Mutating a minibinder against a PqqD family protein

The target, a PqqD family protein from Actinomycetes (possibly one domain of it): MVTINDNMILIRGLDVTARLAETVAELSDRAAGGVLLETLTGRYVLDSDARMAWLLIDGRRSLGQLLDGVAETSGLPLEQIRQSTYQLCERLLELGLVEVATAADVDAITSR

The starting binder, 66 residues long: QEYEDEFFKSPFGLLYDIVEEKTSIKDIIEQYKEKRPNGLFILVPLTEKDKKILKENGVPFYHYKQ

Computed backbone of the complex, before any changes:
């Protein structure tokens, strides 16, 4: 089991393809504004709120900074979204859709 | 329809697994427990008995009706 904390930096999985277009809406109107994530072993839907968090997982911010971004963008208090955003990130990690960035990953992103 | 909507209510940020293949209800439940999504998008036909079994096992789902 992966335990995450505010200081960790997450990155999107390299083998994950995200589709932001009308393909998501064809699955269900409840997925409107979301994203379809495709992997070799499965397909997953993130709703629009989860998509917001997904887009912030870029290897350039800690989980604590990601939570701040989610709260700012959603207009919801941090206390209201913290636990559910943590749970989302844990599920993304467990499914292999994101990874915890290594020191090498961070160096590559920041040194460019 | 209403019970499906209520199972998908969450304060923030939902991830769904997609069930696209006709398979046993037991297999669908096992997949849900294994992947632990917020719920399922089920794109194949379900009987009312199947829906009852999903509810009894606490599996949130949205069923696409045709």
């Amino acid at each position: 089991m992966v335990t995450i904390n505010d200081n960790m930096i997450l990155i999107r999985g390299l083998d994950v393809t995200a589709r932001l277009a009308e393909t998501v809406a064809e699955l269900s109107d409840r997925a409107a504004g979301g994203v379809l994530l495709e992997t070799l072993t499965g397909r997953y839907v993130l709703d629009s709120d989860a998509r917001m968090a997904w887009l912030l997982i870029d290897g350039r911010r800690s989980l604590g900074q990601l939570l701040d971004g989610v709260a700012e963008t959603s207009g919801l208090p941090l206390e209201q979204i913290r636990q559910s955003t943590y749970q989302l990130c844990e599920r993304l990690l467990e499914l292999g859709l994101v990874e915890v960035a290594t020191a090498a990953d961070v160096d590559a992103i920041t040194s460019r | 329809q209403e019970y499906e909507d209520e199972f998908f209510k969450s304060p923030f940020g939902l991830l769904y697994d997609i069930v696209e293949e006709k398979t046993s209800i037991k297999d669908i439940i096992e997949q849900y427990k294994e992947k632990r999504p917020n719920g399922l998008f089920i794109l194949v036909p379900l009987t009312e008995k199947d829906k009852k079994i999903l509810k009894e096992n606490g599996v949130p789902f949205y069923h696409y009706k045709q």

The site centered on a target strand running from Gly42 to Leu46. The binder's first strand lay alongside it, with backbone hydrogen bonds from binder Leu14 to target Asp47 and from binder Tyr16 to target Val45. Helices flanked this pairing, presenting nonpolar target residues such as Val70, Ile81, Leu88 and Leu95 and charged ones such as Arg91 and Glu94. Across the strand, the binder also reached the target's Ser28 and Ala31.

All structures and binding effects described here were computed, and none has been tested by experiment. Each mutant was made from the best binder so far, called the template, and compared with it.

Mutant 1. Leu14Pro seemed to hurt predicted binding. In the template, Leu14 rested against the target's Asp47 and hydrogen-bonded to it through the backbone. The mutant could not be placed reliably on the target, so its contacts were unknown. Proline has no amide hydrogen to donate and fits poorly within a paired strand, which probably explained the loss. The template was unchanged.

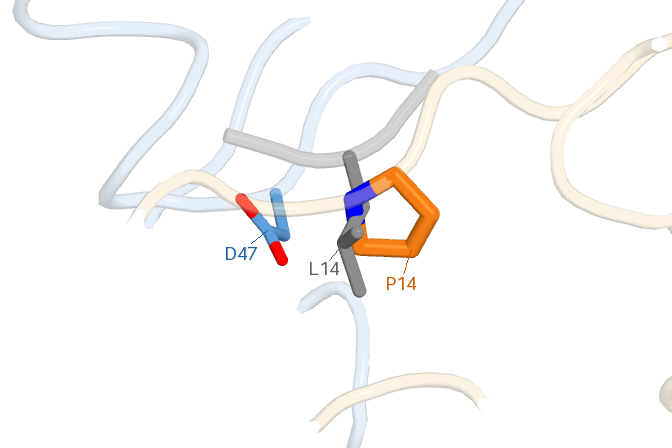
Leu14Pro beside target Asp47, with the old side chain in gray, the new one in orange and target residues in blue. Here and below, any dashes link polar atoms that lie close in one sampled model; the text counts only contacts that most of the models share.

Mutant 2. Glu20Phe/Tyr62Asn likely disfavored complex formation, according to the prediction. Binder Glu20, in a loop after the first strand, had formed a salt bridge with the target's Arg43, while Tyr62, in the third strand, had leaned on the target's Ser28. No dependable pose emerged for the mutant. Phenylalanine cannot pair with a positive charge as a carboxylate does, and asparagine offers less surface than tyrosine, so either mutation could have been responsible. Neither was kept.

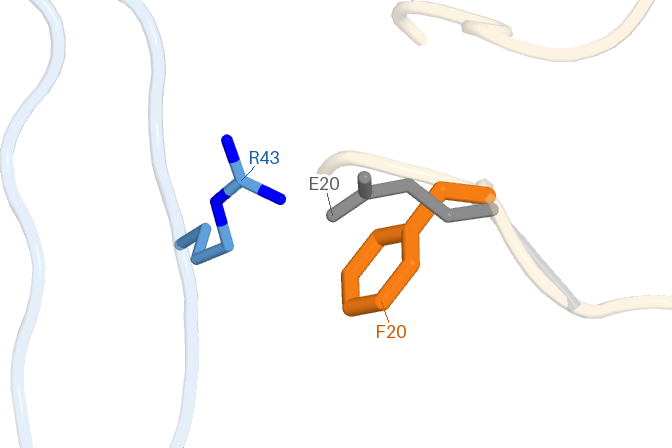
Glu20Phe near target Arg43.

Mutant 3. The Gly13Ala/Leu14Gly variant was a keeper, predicted to bind the target better. Gly13, in the loop leading into the first strand, had only grazed the target, whereas the methyl group of Ala13 settled against the target's Asp49 and Ala50. Gly14 gave up leucine's packing on target Asp47 but retained the backbone hydrogen bonds. Elsewhere, binder Phe12, Phe41 and Leu43 gained contact with target Leu76, Arg30 and Leu27, respectively. Filling a small gap at position 13 may have helped, though the two mutations could not be judged separately. This became the template.

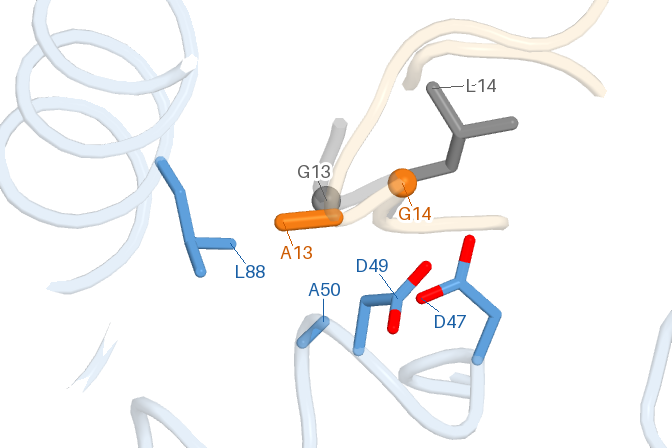
Gly13Ala/Leu14Gly with target Asp47, Asp49, Ala50 and Leu88.

Mutant 4. Tyr16Gly seemed to hurt binding severely in the model. Tyr16 sat in the middle of the pairing strand, its backbone bonded to that of the target's Val45, and with glycine there the complex had no trustworthy pose. Glycine can make the same backbone bonds, but it is flexible and a poor strand former. Although position 14 had accepted it, the middle of the strand may have needed a side chain to hold its shape. The mutation was discarded.

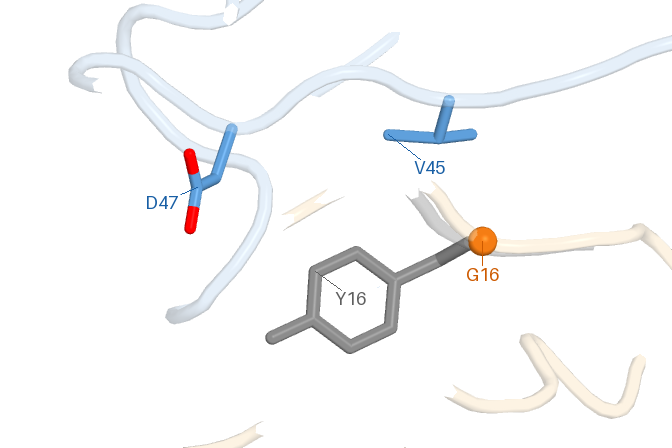
Tyr16Gly beside target Val45 and Asp47.

Mutant 5. Phe12Trp/Tyr62Asp likely left complex formation about the same, as modeled. The loop residue Phe12 had nestled among the target's Asp49, Val70, Ser74, Leu76 and Ile81, with a hydrogen bond to Ser84. Trp12 kept most of that packing and bonded to Asp49 instead. At binder position 62, tyrosine's packing and hydrogen bond with target Arg30 gave way to similar contacts between aspartate and target Ser28, and binder Tyr16 picked up target Asp47. Both positions may have been tolerant, or a gain may have offset a loss. The template stayed.

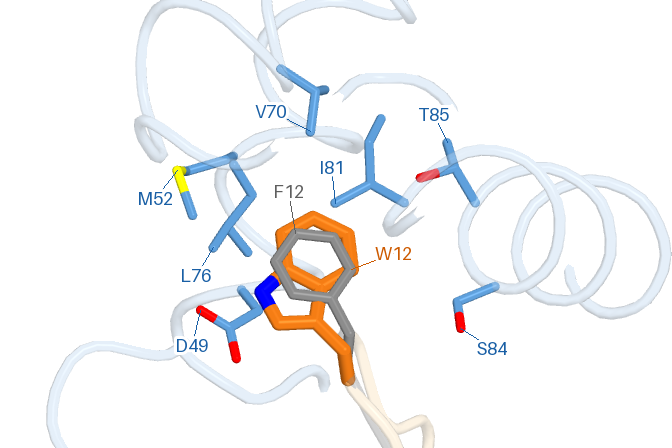
Phe12Trp among target Asp49, Val70, Leu76, Ile81 and neighboring residues.

Mutant 6. The Tyr3Lys/Gly14Pro variant was dropped, with far worse predicted binding. Tyr3, near the binder's amino terminus, had made no lasting contact with the target, while Gly14 had supplied the backbone bonds to target Asp47. The mutant had no reliable pose. Lys3 could not be cleared of blame, but proline at position 14 had already done harm alone, making disrupted strand pairing the likelier cause.

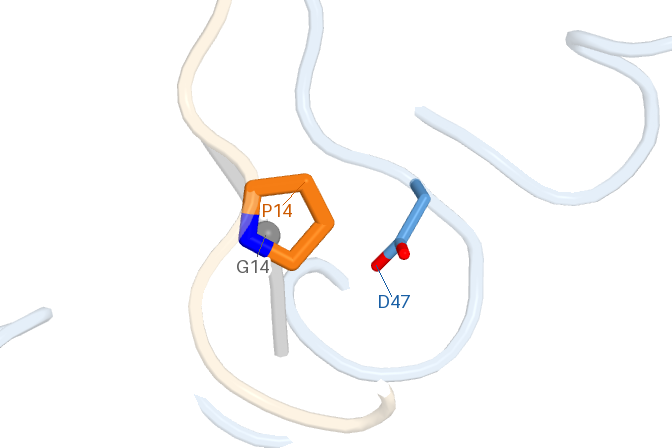
Gly14Pro beside target Asp47.

Mutant 7. Leu15Trp seemed not to matter for predicted binding. From the pairing strand, Leu15 had reached a nonpolar patch formed by the target's Leu46, Leu88, Leu92 and Leu95. Trp15 still touched Leu88 and Leu95 but traded the others for target Tyr44 and Arg91, and binder Asp17 lost its contact with Tyr44. The patch apparently accepted a larger hydrophobic group without rewarding it, and leucine was retained.

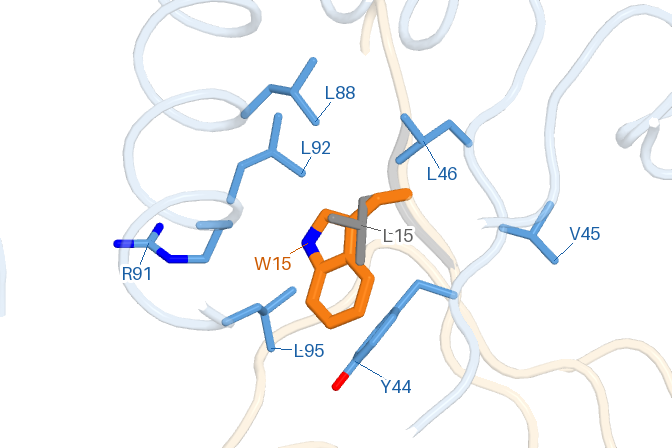
Leu15Trp with target Tyr44, Leu46, Leu88, Arg91, Leu95 and neighboring residues.

Mutant 8. Asp17Glu likely favored complex formation, going by the model. Both side chains lay against the target's Tyr44, and the clearest gain appeared next door, where binder Ile18 formed a backbone hydrogen bond with target Arg43. Binder Phe12 meanwhile lost its bond to target Ser84. Glutamate carries the same charge as aspartate but generally suits strands better, so it may have let the pairing extend farther. This became the template.

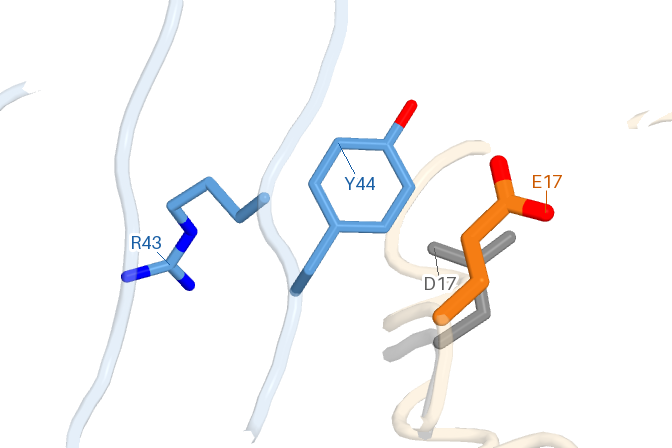
Asp17Glu beside target Arg43 and Tyr44.

Mutant 9. The Ala13Pro/Gly14Ala variant was dropped, as it was predicted to bind worse. Pro13 kept alanine's contacts with the target's Asp49 and Ala50 and added Ser84 and Leu88. Ala14 preserved the backbone bonds to target Asp47, and binder Phe12 slipped off target Ser74. These contacts did not readily explain the decline. Proline may have strained the entry into the strand, but its effect was not isolated.

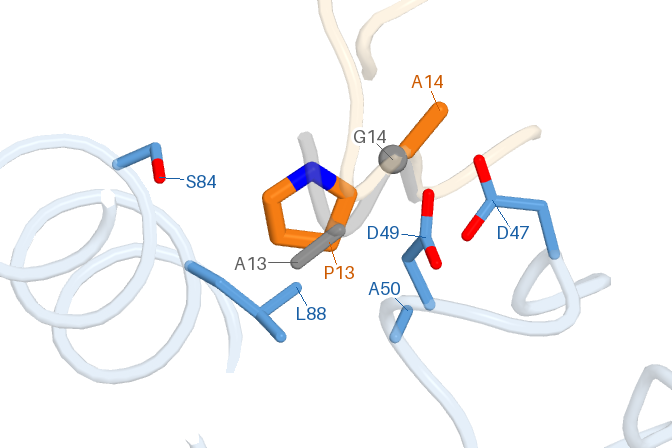
Ala13Pro/Gly14Ala with target Asp47, Asp49, Ala50, Ser84 and Leu88.

Mutant 10. Gly14Asn/Glu20Asp seemed to help predicted binding. Asn14 kept the backbone bonds to the target's Asp47 and added a side-chain hydrogen bond, a natural pairing of an amide with an acidic residue. The shorter Asp20 maintained the salt bridge to target Arg43. Farther away, binder Asp5 formed a salt bridge with target Arg30 and binder Tyr62 engaged target Leu27, while binder Leu15 lost target Leu92. The new bond at position 14 was a plausible contributor, although neither mutation was tried alone. Both entered the template.

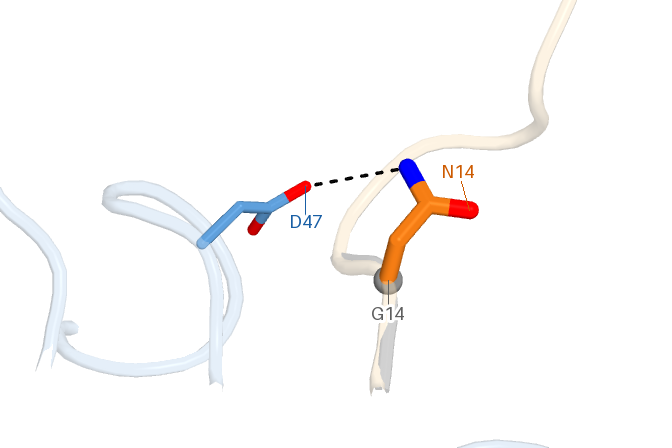
Gly14Asn beside target Asp47.

Mutant 11. Leu15Asn likely disfavored complex formation, and the predicted loss was large. Leu15 had been tucked against the target's Leu46, Leu88 and Leu95, and the mutant could not be positioned with any certainty. Asparagine is close to leucine in size, but its amide would find few hydrogen-bond partners among leucines. Since tryptophan had been tolerated, hydrophobic character appeared to matter more here than exact shape. Leucine stayed.

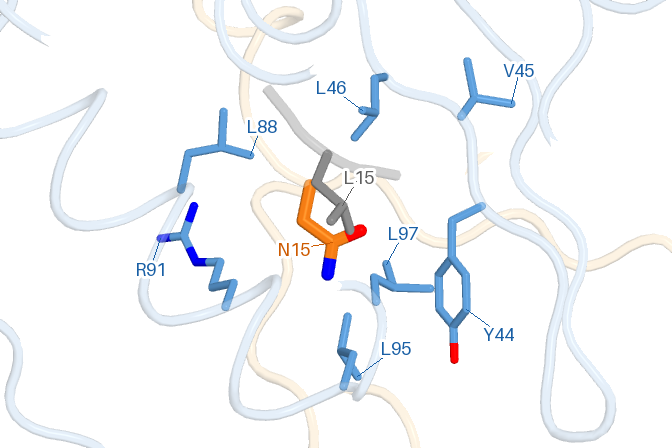
Leu15Asn, laid onto the earlier design's pose, with target Leu46, Leu88, Leu95 and neighboring residues.

Mutant 12. The Asn38Trp variant was dropped, being predicted to bind far worse. Asn38, in the loop after the binder's helix, had hydrogen-bonded to the target's Arg91, whereas Trp38 merely lay against it. Binder Lys35 also lost its hydrogen bonds to target Thr41 and Tyr44, and binder Tyr16 left target Arg30. New packing by binder Leu15 and Tyr62 did not compensate. The bulky ring probably sacrificed a useful polar contact and may have displaced the neighboring residues.

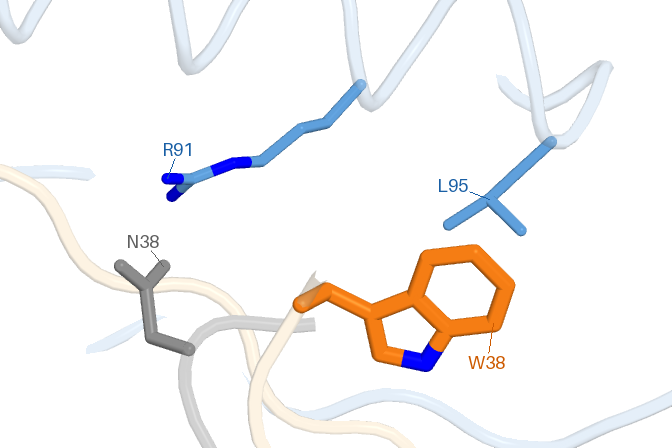
Asn38Trp near target Arg91 and Leu95.

Mutant 13. Ile18Val seemed to make little difference to modeled binding. Val18 kept the backbone bond and packing with the target's Arg43 but no longer reached target Val45, and binder Tyr16 lost contact with target Arg30. Both isoleucine and valine are beta-branched and suit strands, so preserving the pairing may have counted for more than the missing carbon. The template kept isoleucine.

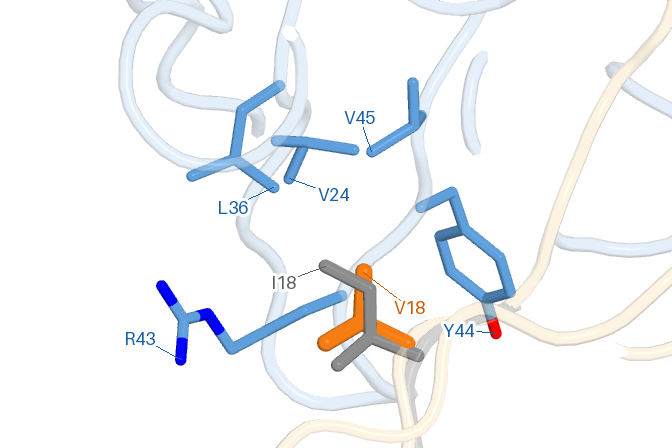
Ile18Val with target Arg43, Val45 and neighboring residues.

Mutant 14. Pro37Leu likely favored complex formation in the prediction. Pro37, in the loop after the helix, had no consistent contact with the target, but Leu37 reached the target's Tyr44. Binder Ile18 and Phe41 also gained target Leu27, and binder Leu43 gained target Glu26. In exchange, binder Leu15 lost target Leu88 and Leu95, and binder Tyr16 lost target Arg30. Covering the aromatic ring with a nonpolar side chain probably helped, and removing proline may also have let the loop adjust. This became the template.

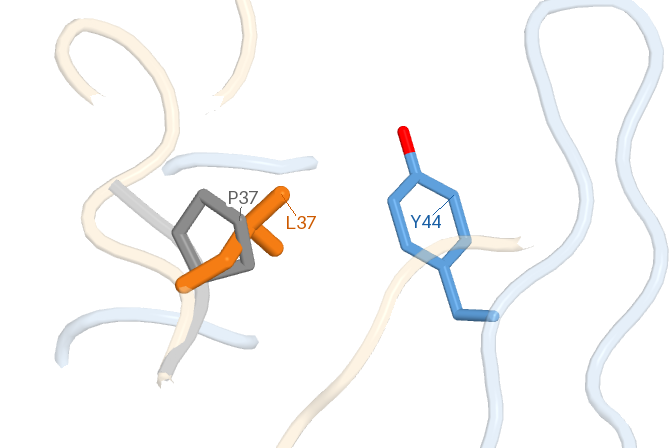
Pro37Leu beside target Tyr44.

Mutant 15. The Asn38Leu variant was dropped, with a large loss in predicted binding. The hydrogen bond to the target's Arg91 disappeared, and Leu38 found no stable contact in its place. Packing shifted elsewhere too, with binder Phe12 and Phe41 gaining contacts while Ile18, Leu43 and Tyr64 lost some. Leucine is much smaller than tryptophan, so bulk alone was unlikely to explain both results at this position. Each replacement had removed the amide, whose oxygen can accept a hydrogen bond from arginine.

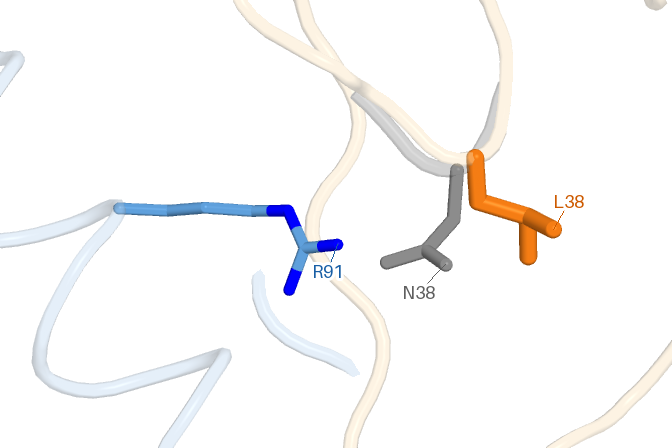
Asn38Leu near target Arg91.

Mutant 16. Gln1Ser/Ile18Val seemed not to matter for computed binding. The binder's first residue stayed clear of the interface as either glutamine or serine. Val18 again held the backbone bond and packing with the target's Arg43, while giving up target Leu27 and Val45. This agreed with the earlier valine mutant and suggested that the extra reach of isoleucine added little. Neither mutation was carried forward.

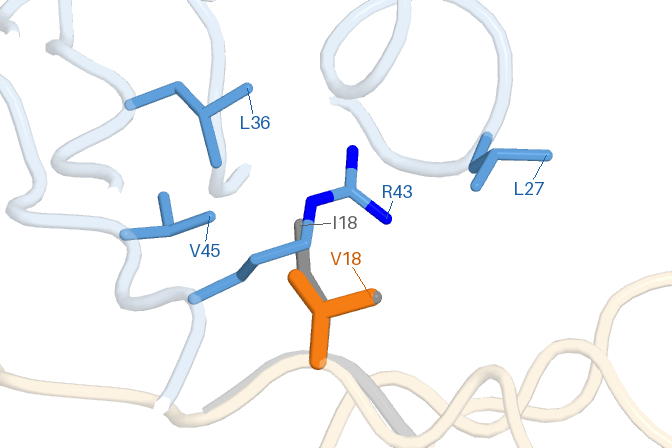
Ile18Val with target Leu27, Leu36, Arg43 and Val45.

The best design overall was mutant 14, which differed from the start by Gly13Ala/Leu14Asn/Asp17Glu/Glu20Asp/Pro37Leu. It was predicted to bind far better than the starting binder, and its interface was modeled with confidence.

Its sequence: QEYEDEFFKSPFANLYEIVDEKTSIKDIIEQYKEKRLNGLFILVPLTEKDKKILKENGVPFYHYKQ

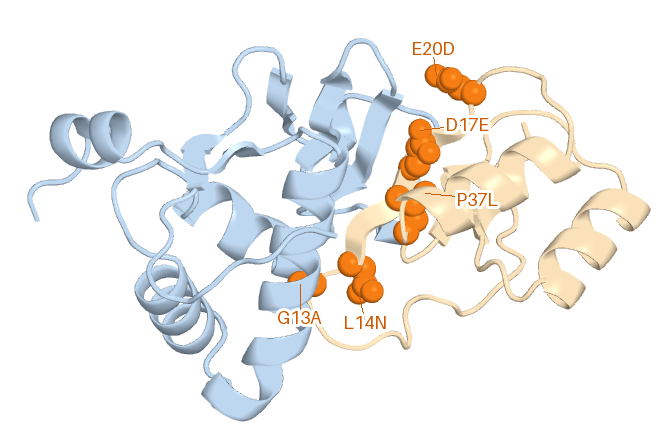
The whole final complex, with the target in pale blue, the binder in pale orange and side chains that differ from the start as orange spheres.

For this target, the predictions favored a binder strand paired along the target's Arg43, Val45 and Asp47, using the backbones of binder residues 18, 16 and 14. Along that strand they favored a hydrophobic side chain at 15, tyrosine over glycine at 16, glutamate over aspartate at 17, and either isoleucine or valine at 18. In the loop after the helix, they favored leucine at 37 against target Tyr44 and asparagine at 38 bonded to target Arg91.

Other preferences were less certain because they came from paired mutations. These were an aromatic residue at 12 near target Val70, Leu76 and Ile81, alanine at 13 against target Asp49 and Ala50, asparagine at 14 facing target Asp47, and an acidic residue at 20 for target Arg43. The predictions argued against proline at 14 and possibly 13, a small polar residue at 15, glycine at 16, and hydrophobic replacements for the asparagine at 38.